Scientist: The target is an F5/8 type C domain-containing protein from a marine sediment metagenome, and the binder is a 92-residue minibinder.
Target sequence: MRDITIVEGKNELNVQLVPIALVGWVLPTGHIDPSGRWYNPEDAYDGNINTDANPSSSYYNQPLELTLDSPIYCNKVKICADSYDREHFDYCAANVKVEVYYDGAYHTIHSGLLGPDYDGYPARKLWVELLIPAGTKLVSKARIRWNILYLGIYFWEFNFWSEG
Starting binder sequence: MTPQERRQARTAAEFAEALKKVFLGSIQNAQANEDKVDSAGDEPSPEVKRLEREIEEIRRRKREAVARGDLTERQYRRALRKGLREATEEAQ

Predicted structure:
Amino acid sequence: MRDITIVEGKNELNVQLVPIALVGWVLPTGHIDPSGRWYNPEDAYDGNINTDANPSSSYYNQPLELTLDSPIYCNKVKICADSYDREHFDYCAANVKVEVYYDGAYHTIHSGLLGPDYDGYPARKLWVELLIPAGTKLVSKARIRWNILYLGIYFWEFNFWSEG
Amino acid sequence: MTPQERRQARTAAEFAEALKKVFLGSIQNAQANEDKVDSAGDEPSPEVKRLEREIEEIRRRKREAVARGDLTERQYRRALRKGLREATEEAQ
Repeated sequence: MRDITIVEGKNELNVQLVPIALVGWVLPTGHIDPSGRWYNPEDAYDGNINTDANPSSSYYNQPLELTLDSPIYCNKVKICADSYDREHFDYCAANVKVEVYYDGAYHTIHSGLLGPDYDGYPARKLWVELLIPAGTKLVSKARIRWNILYLGIYFWEFNFWSEG
Repeated sequence: MTPQERRQARTAAEFAEALKKVFLGSIQNAQANEDKVDSAGDEPSPEVKRLEREIEEIRRRKREAVARGDLTERQYRRALRKGLREATEEAQ
């Protein structure tokens, strides 16, 4: 991740702080849980891979939106999530839908398994990068949901890649 | 391979197919309802209730098969992964 120095500029006697866009992985700054079904939604973006957001088990397919305070130029995201089989206390690859908001609408960038098959303990916590197929876009938020009723889901973390 | 191992393999294949069907139904229902946001206090839809009943029947059959020695827990987990992968591929 490359650090960017904020450049102060002003006319002759004033200093004006001018933000410089950062390049690198950035965390969401907030969330929207429209159905109210998500437990601990902040844990999906708190920078701690040992905490998770998870939905109420009875209401699969309900979205969690992850938001940015200001739009960024973004060409990819990364996500860390696992599915969980409560009956066997065991993890497997998550089957999720990921959408990214640009050009006035959500666009699906992934629907299916996150990474190769897996079953076991402890949770694998595999980071998966997902490209925006249309290339770099001005992105303000993303939306996640899971596709499989039988299995639970743990969302550990989510990041946007900022192009600067 | 013992007669028990042969029965277990057949039973595992049957579970993989049943799981595939339920997983495909789950994915298709999610696709059909991707813009729907439930309100607090809403009951599951009829489609979700049907899927839940199918899931419970699969779990009951699994417990019985394991108790009879016709299936191991590990074989069931492999069947689950196979069913999930195949349902995901079919839904594309």
All structures here are computer models, and every effect on binding is a prediction scored from those modelled interfaces, not a measurement. The starting binder is our first working design. Does Lys62Met, in helix 2, confer improved recognition of the target?

Colleague: No, recognition is predicted to worsen, so the starting binder remains the working design. Lys62 forms a salt bridge with the target's Glu87 and a hydrogen bond with its His88. Met62 makes no lasting contact with the target. Nearby, the binder's Val48 and Glu52 now touch the target's Leu149, and Arg63 rests against Glu87, but the model doesn't treat these as full compensation. The likely reason is charge: methionine is neutral and can't pair with an acidic residue.

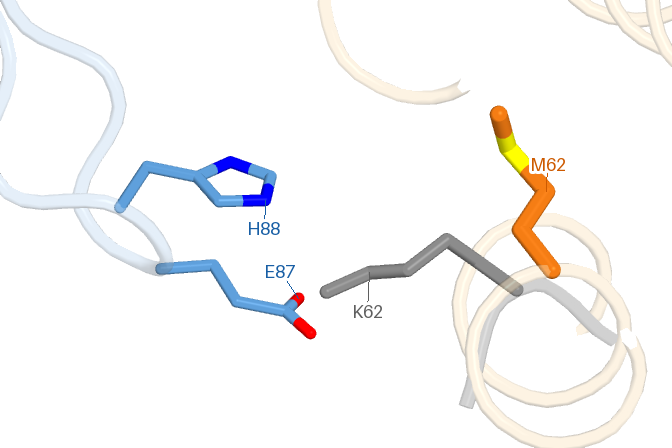
Close-up of Lys62Met, with the old side chain in gray, the new one in orange and the target's Glu87 and His88 in blue. The close-ups each come from a single predicted structure, whose polar contacts are dashed; a bond that most other predictions lack is treated as absent in the text.

Scientist: I'm tempted to drop Asp38Pro, in the loop after helix 1, from the panel. Would that mean missing a better binder?

Colleague: No, it is predicted to bind about the same, and the working design doesn't change. Asp38 lies against the target's Gln62 and hydrogen-bonds to it through both its backbone and its side chain. Pro38 keeps the packing but loses both hydrogen bonds. Proline has no backbone N-H to donate and no polar side chain, so that loss is unsurprising. Far away, the binder's Gln92 gains a hydrogen bond to the backbone of the target's Ser111, which may offset some of it.

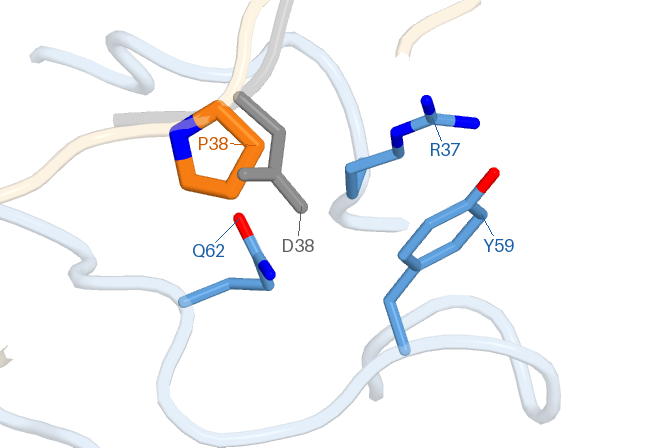
Close-up of Asp38Pro, with the target's Arg37, Tyr59 and Gln62.

Scientist: Next is a double variant, Phe23Lys in helix 1 with Ile55Lys in helix 2. After both substitutions, how well does this binder bind?

Colleague: Probably far less well than before, by the prediction, so neither substitution is carried forward. In the working design, Phe23 packs against the target's Ile148 and Tyr150, while Ile55 packs against Leu149 and Tyr150. For the variant, the model can't settle on a reliable placement, so there are no new contacts to interpret. Putting two charged lysines where greasy side chains met a largely hydrophobic patch is a plausible cause. The pair was tested together, so the damage can't be divided between them.

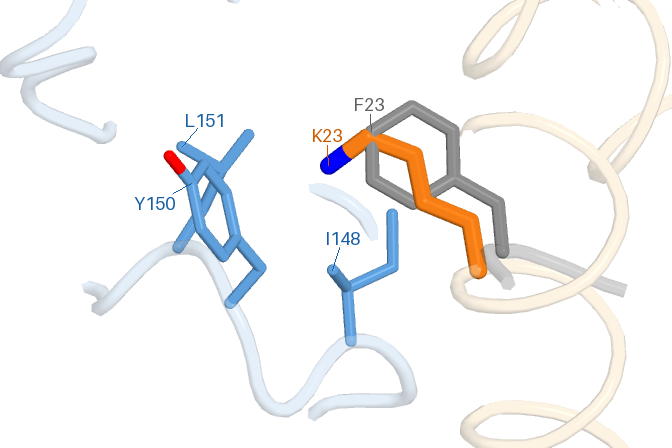
Close-up of Phe23Lys, with the target's Ile148, Tyr150 and Leu151.

Scientist: For my report I need a short answer: what is the expected effect of Val37His, in the same loop as Asp38?

Colleague: It is expected to have no real effect on binding, and the working design stands. Val37 packs against the target's Pro34, Ser35 and Pro63. His37 makes only glancing contact with Pro34, Gln62 and Pro63. Around it, the binder's Asp35 gains a salt bridge with the target's Arg143, but Glu34 now sits near the target's Glu99, which carries the same charge. A small gain and a small cost may roughly cancel.

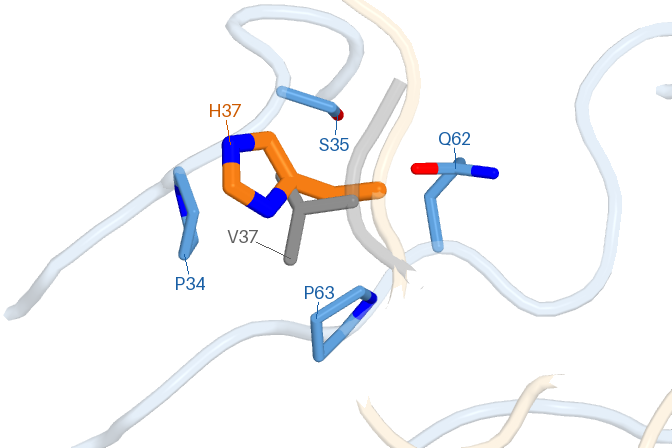
Close-up of Val37His, with the target's Pro34, Ser35, Gln62 and Pro63.

Scientist: Same position, different side chain: is binding impaired by Val37Asn?

Colleague: No, it is predicted to be preserved, though not improved, so Val37 stays. Asn37 has no steady contact with the target at all. Elsewhere, the binder's Ala30 packs against the target's Asn147, Glu34 against Lys97, and Gln92 hydrogen-bonds to the backbone of Ser111. With both histidine and asparagine predicted to be neutral here, valine's packing at this edge seems to contribute little.

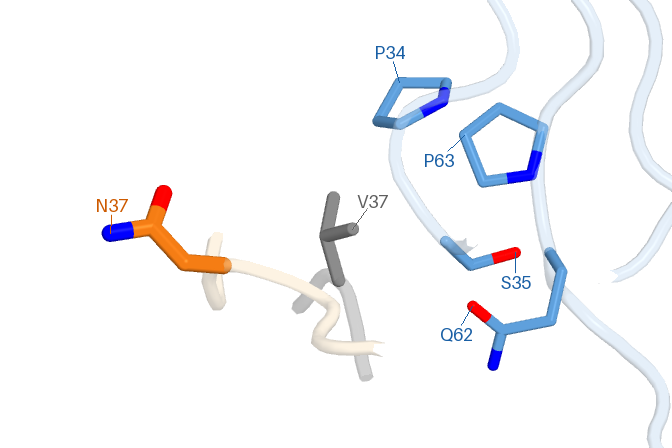
Close-up of Val37Asn, with the target's Pro34, Ser35, Gln62 and Pro63.

Scientist: Now Lys36Arg, in the loop, together with Arg85Ile in helix 3. Does the pair confer improved recognition of the target?

Colleague: No, recognition is predicted to worsen sharply, and the working design is kept. Lys36 only grazes the target's Gln62, whereas Arg85 forms a salt bridge with Asp117. The variant has no dependable modelled pose, so its own contacts can't be read. Lys36Arg keeps the positive charge, while Arg85Ile removes one that faces an acidic residue. That makes the second substitution the likelier culprit, but no variant here tests either alone.

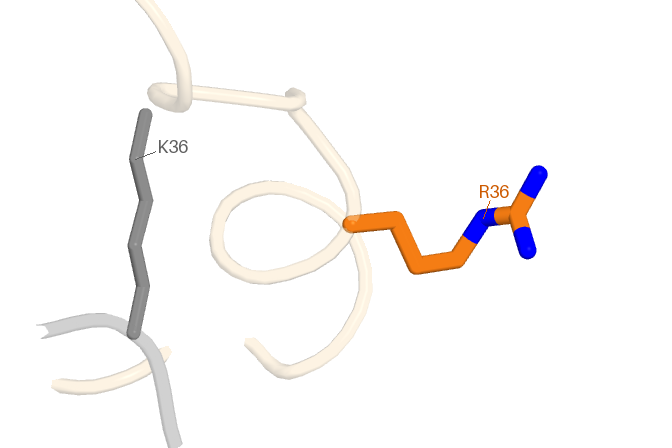
Close-up of Lys36Arg, with the variant laid onto the earlier design's pose and no target residue near enough to be drawn.

Scientist: I'm tempted to drop Ser26Ala, in helix 1, from the panel. Would that mean missing a better binder?

Colleague: Yes, keep it: it is predicted to bind far better, and it becomes the working design. Ser26 hydrogen-bonds through its side chain to the backbone of the target's Asn147 and Leu149. Ala26 gives those up, keeps its backbone hydrogen bond to Tyr60, and packs against Tyr60 and Ile148. The neighboring Ile27 gains contact with Asn147, and the binder's Pro44 with Ser58, while Arg81 loses its salt bridge with Asp119. A small nonpolar side chain suits the packing, but the contacts don't fully explain so large a gain.

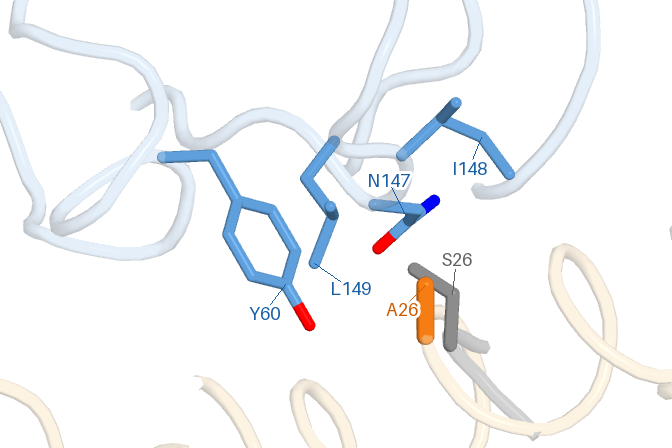
Close-up of Ser26Ala, with the target's Tyr60, Asn147, Ile148 and Leu149.

Scientist: With Ala26 in place, how well does the binder bind after Ile27Ala in helix 1 and Arg81Leu in helix 3?

Colleague: Probably far less well than before, on the model's reckoning, so both are left out. Ile27 packs against the target's Asn147 and Ile148, and Ala27 merely brushes them. Arg81 forms salt bridges with Asp90 and Asp117 and hydrogen bonds to the backbone of Tyr91 and Tyr118. Leu81 keeps only a slight touch on Tyr118. The binder's Arg74 also loses its salt bridge with Asp119. Lost bulk and lost charge could both matter, and this variant can't separate them.

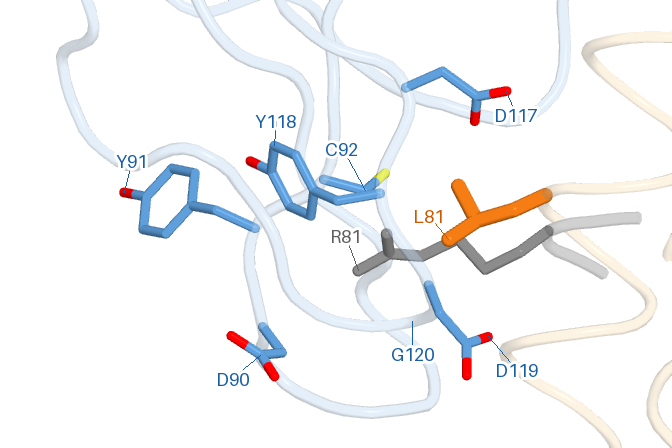
Close-up of Arg81Leu, with the target's Asp90, Tyr91, Cys92, Asp117, Tyr118, Asp119 and Gly120.

Scientist: For the report again: what is the expected effect of Arg59Lys, in helix 2, on binding?

Colleague: It is expected to diminish binding, and Arg59 stays in the working design. Arg59 packs against the target's Glu87 and Tyr150 and forms a salt bridge with Glu87. Lys59 still packs against both, but the salt bridge is gone from the model. Several contacts in helix 1 and the loop shift too, including the loss of Pro44's contact with Ser58. The positive charge is conserved, so charge alone doesn't seem to be enough here; arginine's larger, flatter head group may suit the site better.

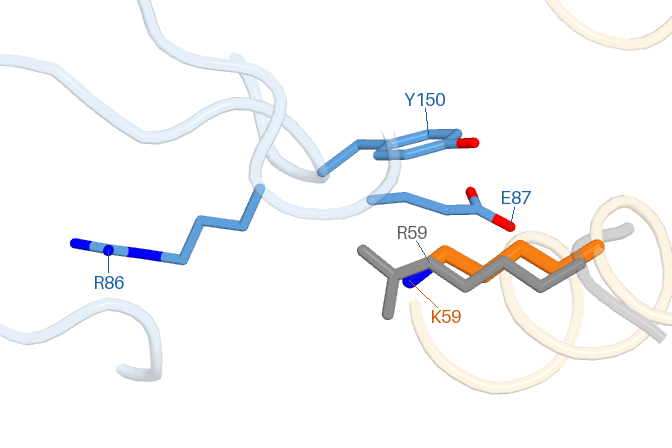
Close-up of Arg59Lys, with the target's Arg86, Glu87 and Tyr150.

Scientist: Is binding impaired by Glu34Asp, in the loop after helix 1?

Colleague: No, the prediction is that it holds steady, with no gain to justify a change to the working design. Both Glu34 and Asp34 form a salt bridge with the target's Lys97 and a backbone hydrogen bond to Arg145. The one difference is that Asp34 comes close to the target's Glu99, a like charge. The acid group is what the two side chains share, which fits the flat result.

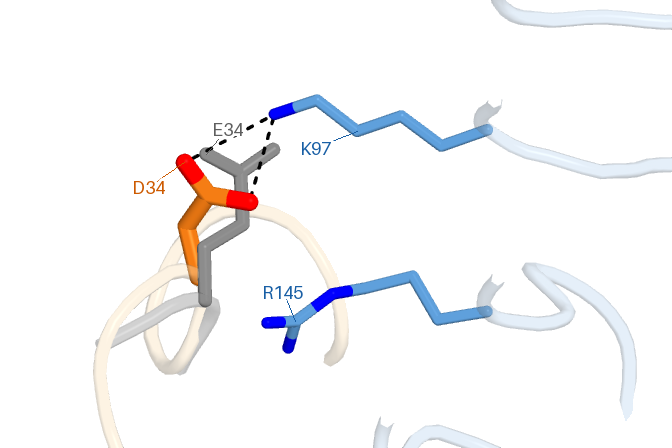
Close-up of Glu34Asp, with the target's Lys97 and Arg145.

Scientist: Does Arg77His, in helix 3, confer improved recognition of the target?

Colleague: No, recognition is predicted to worsen, and the working design keeps Arg77. That arginine packs against the target's His88 and Asp90 and forms salt bridges with Asp90 and Asp119. His77 retains only the packing against Asp90. The binder's Glu73 and Tyr76 lose their contacts with His88, though Arg85 gains a salt bridge with Asp117. Histidine is shorter and mostly uncharged at neutral pH, so it is probably a weak substitute opposite two aspartates.

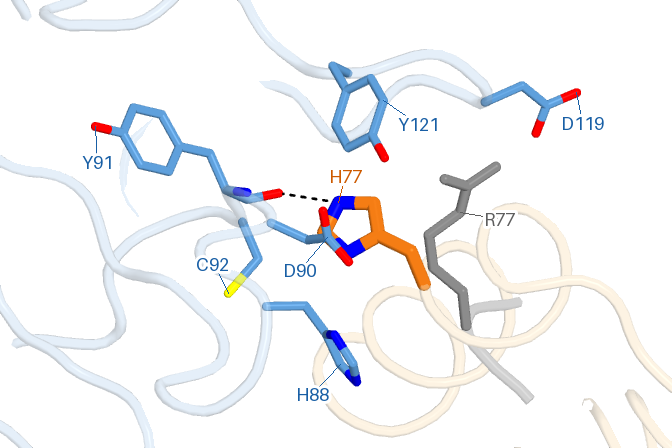
Close-up of Arg77His, with the target's His88, Asp90, Tyr91, Cys92, Asp119 and Tyr121.

Scientist: I'm tempted to drop the double variant Ala26Asp, in helix 1, and Thr88Asp, near the end of helix 3. Would that mean missing a better binder?

Colleague: Yes, keep it; it is predicted to bind better, and both substitutions enter the working design. Asp26 retains the backbone hydrogen bond to the target's Tyr60, packs against Ile148 and Leu149, and adds side-chain hydrogen bonds to the backbone of Leu149 and Tyr150. Asp88, like Thr88, hydrogen-bonds to Asn95 and packs against Gly112, but it no longer touches Leu113. The binder's Arg85 regains its salt bridge with Asp117, while Ile27 loses its contacts with Asn147. The new hydrogen bonds at position 26 are a reasonable explanation, but the pair shares the credit.

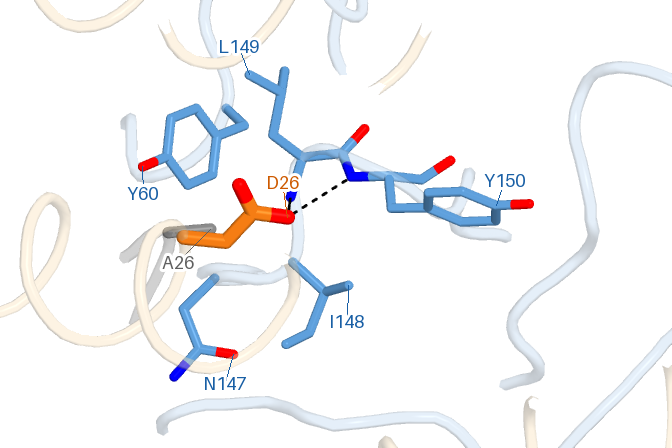
Close-up of Ala26Asp, with the target's Tyr60, Asn147, Ile148, Leu149 and Tyr150.

Scientist: After Asp26Ser and Asp38Ile together, how well does this binder bind?

Colleague: Probably less well than before, according to the prediction, so Asp26 and Asp38 remain. Ser26 keeps the backbone hydrogen bond to the target's Tyr60, and its side chain hydrogen-bonds to the backbone of Asn147 and Leu149. It loses the packing against Ile148 and Leu149. Ile38 keeps its packing and backbone hydrogen bond at Gln62 and adds contact with Tyr59. Since position 38 loses nothing visible, the return to serine is the likelier cause, though the pair doesn't prove it.

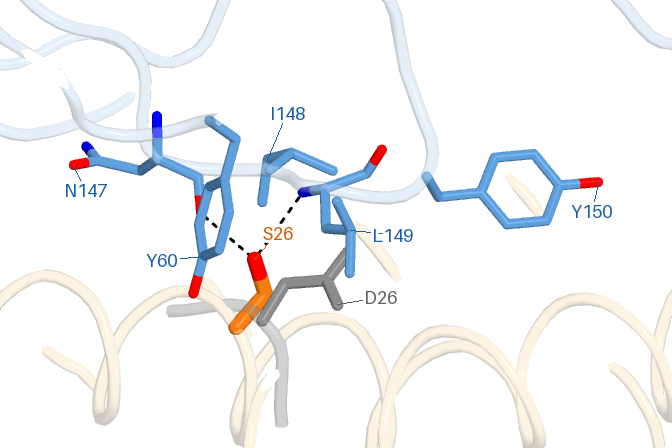
Close-up of Asp26Ser, with the target's Tyr60, Asn147, Ile148, Leu149 and Tyr150.

Scientist: What should my report give as the expected effect of Phe23Gly in helix 1 with Arg81Leu in helix 3?

Colleague: The pair is expected to diminish binding greatly, and the working design is unchanged. Phe23 packs against the target's Ile148 and Tyr150; Gly23, with no side chain, barely reaches Ile148. Arg81 packs against Tyr118 and Asp119 and forms a salt bridge with Asp119, whereas Leu81 has only faint contact with Leu113, Asp117 and Tyr118. An aromatic anchor and a charge pair disappear together, so their separate costs are unknown.

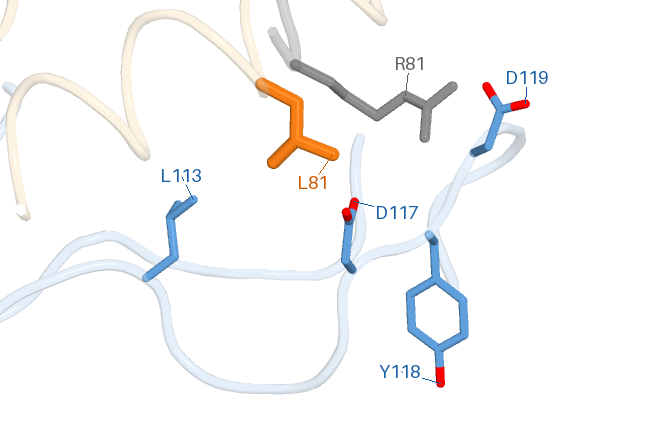
Close-up of Arg81Leu, with the target's Leu113, Asp117, Tyr118 and Asp119.

Scientist: Is binding impaired by Arg59Phe in helix 2 with Leu84Tyr in helix 3?

Colleague: Yes, it is predicted to be impaired, and neither substitution is adopted. Arg59 forms a salt bridge with the target's Asp85, hydrogen-bonds to the backbone of Tyr150, and packs against Glu87 and Tyr150. Phe59 packs against Arg86, Glu87 and Tyr150 but has no charge to offer. Tyr84 actually touches more of the target than Leu84 does, adding Asn95, Asp117 and Leu151 as well as a hydrogen bond to the backbone of Ala93. More contact evidently isn't enough in this model. Losing the arginine's charge may be why, but the pair leaves that open.

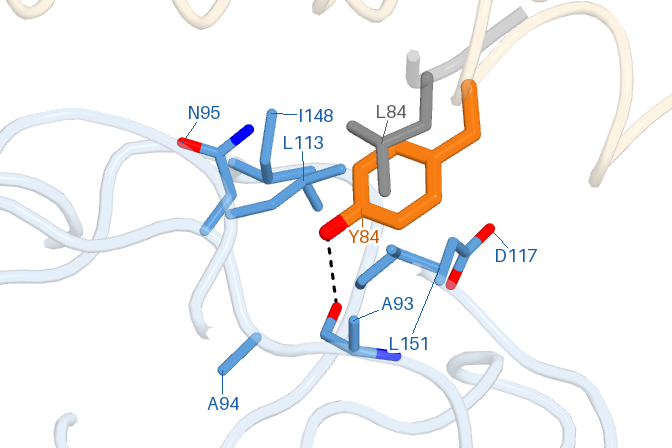
Close-up of Leu84Tyr, with the target's Ala93, Ala94, Asn95, Leu113, Asp117, Ile148 and Leu151.

Scientist: So which design finishes as the best?

Colleague: The one carrying Asp26 and Asp88, which differs from the starting binder only by Ser26Asp and Thr88Asp. It is predicted to bind far better than the start.
Final binder sequence: MTPQERRQARTAAEFAEALKKVFLGDIQNAQANEDKVDSAGDEPSPEVKRLEREIEEIRRRKREAVARGDLTERQYRRALRKGLREADEEAQ

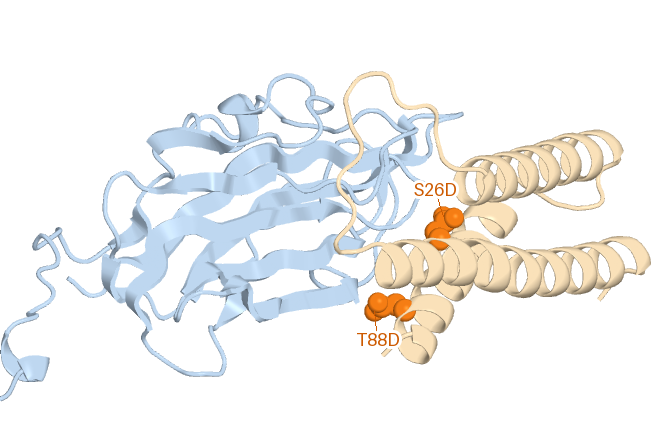
The whole final complex, with the target in pale blue, the binder in pale orange and the side chains that differ from the start as orange spheres.

Scientist: What does this target want from a binder?

Colleague: The predictions favor three things. First, a greasy core against the target's Ile148, Leu149 and Tyr150, supplied by Phe23, Ile27, Ile55 and Leu84. Avoid lysine or glycine at 23, lysine at 55 and alanine at 27, although each was tested only alongside another substitution.

Second, positive side chains facing the target's acidic residues. Arg59, Lys62 and Arg77 have the clearest support, since changing each one alone is predicted to weaken binding. At 59, even lysine falls short. Arg81 and Arg85 probably belong in this group, but their losses came in pairs.

Third, a good fit at position 26, in the middle of helix 1. Alanine is predicted to be far better than serine there, and aspartate looks better still, though it arrived with Asp88, whose own contribution is unknown.

The loop is more forgiving. Position 37 tolerates histidine or asparagine, position 38 tolerates proline, and position 34 accepts either acid opposite the target's Lys97. Those are sensible places to vary the sequence for other reasons, but none of the changes tried there is predicted to improve binding.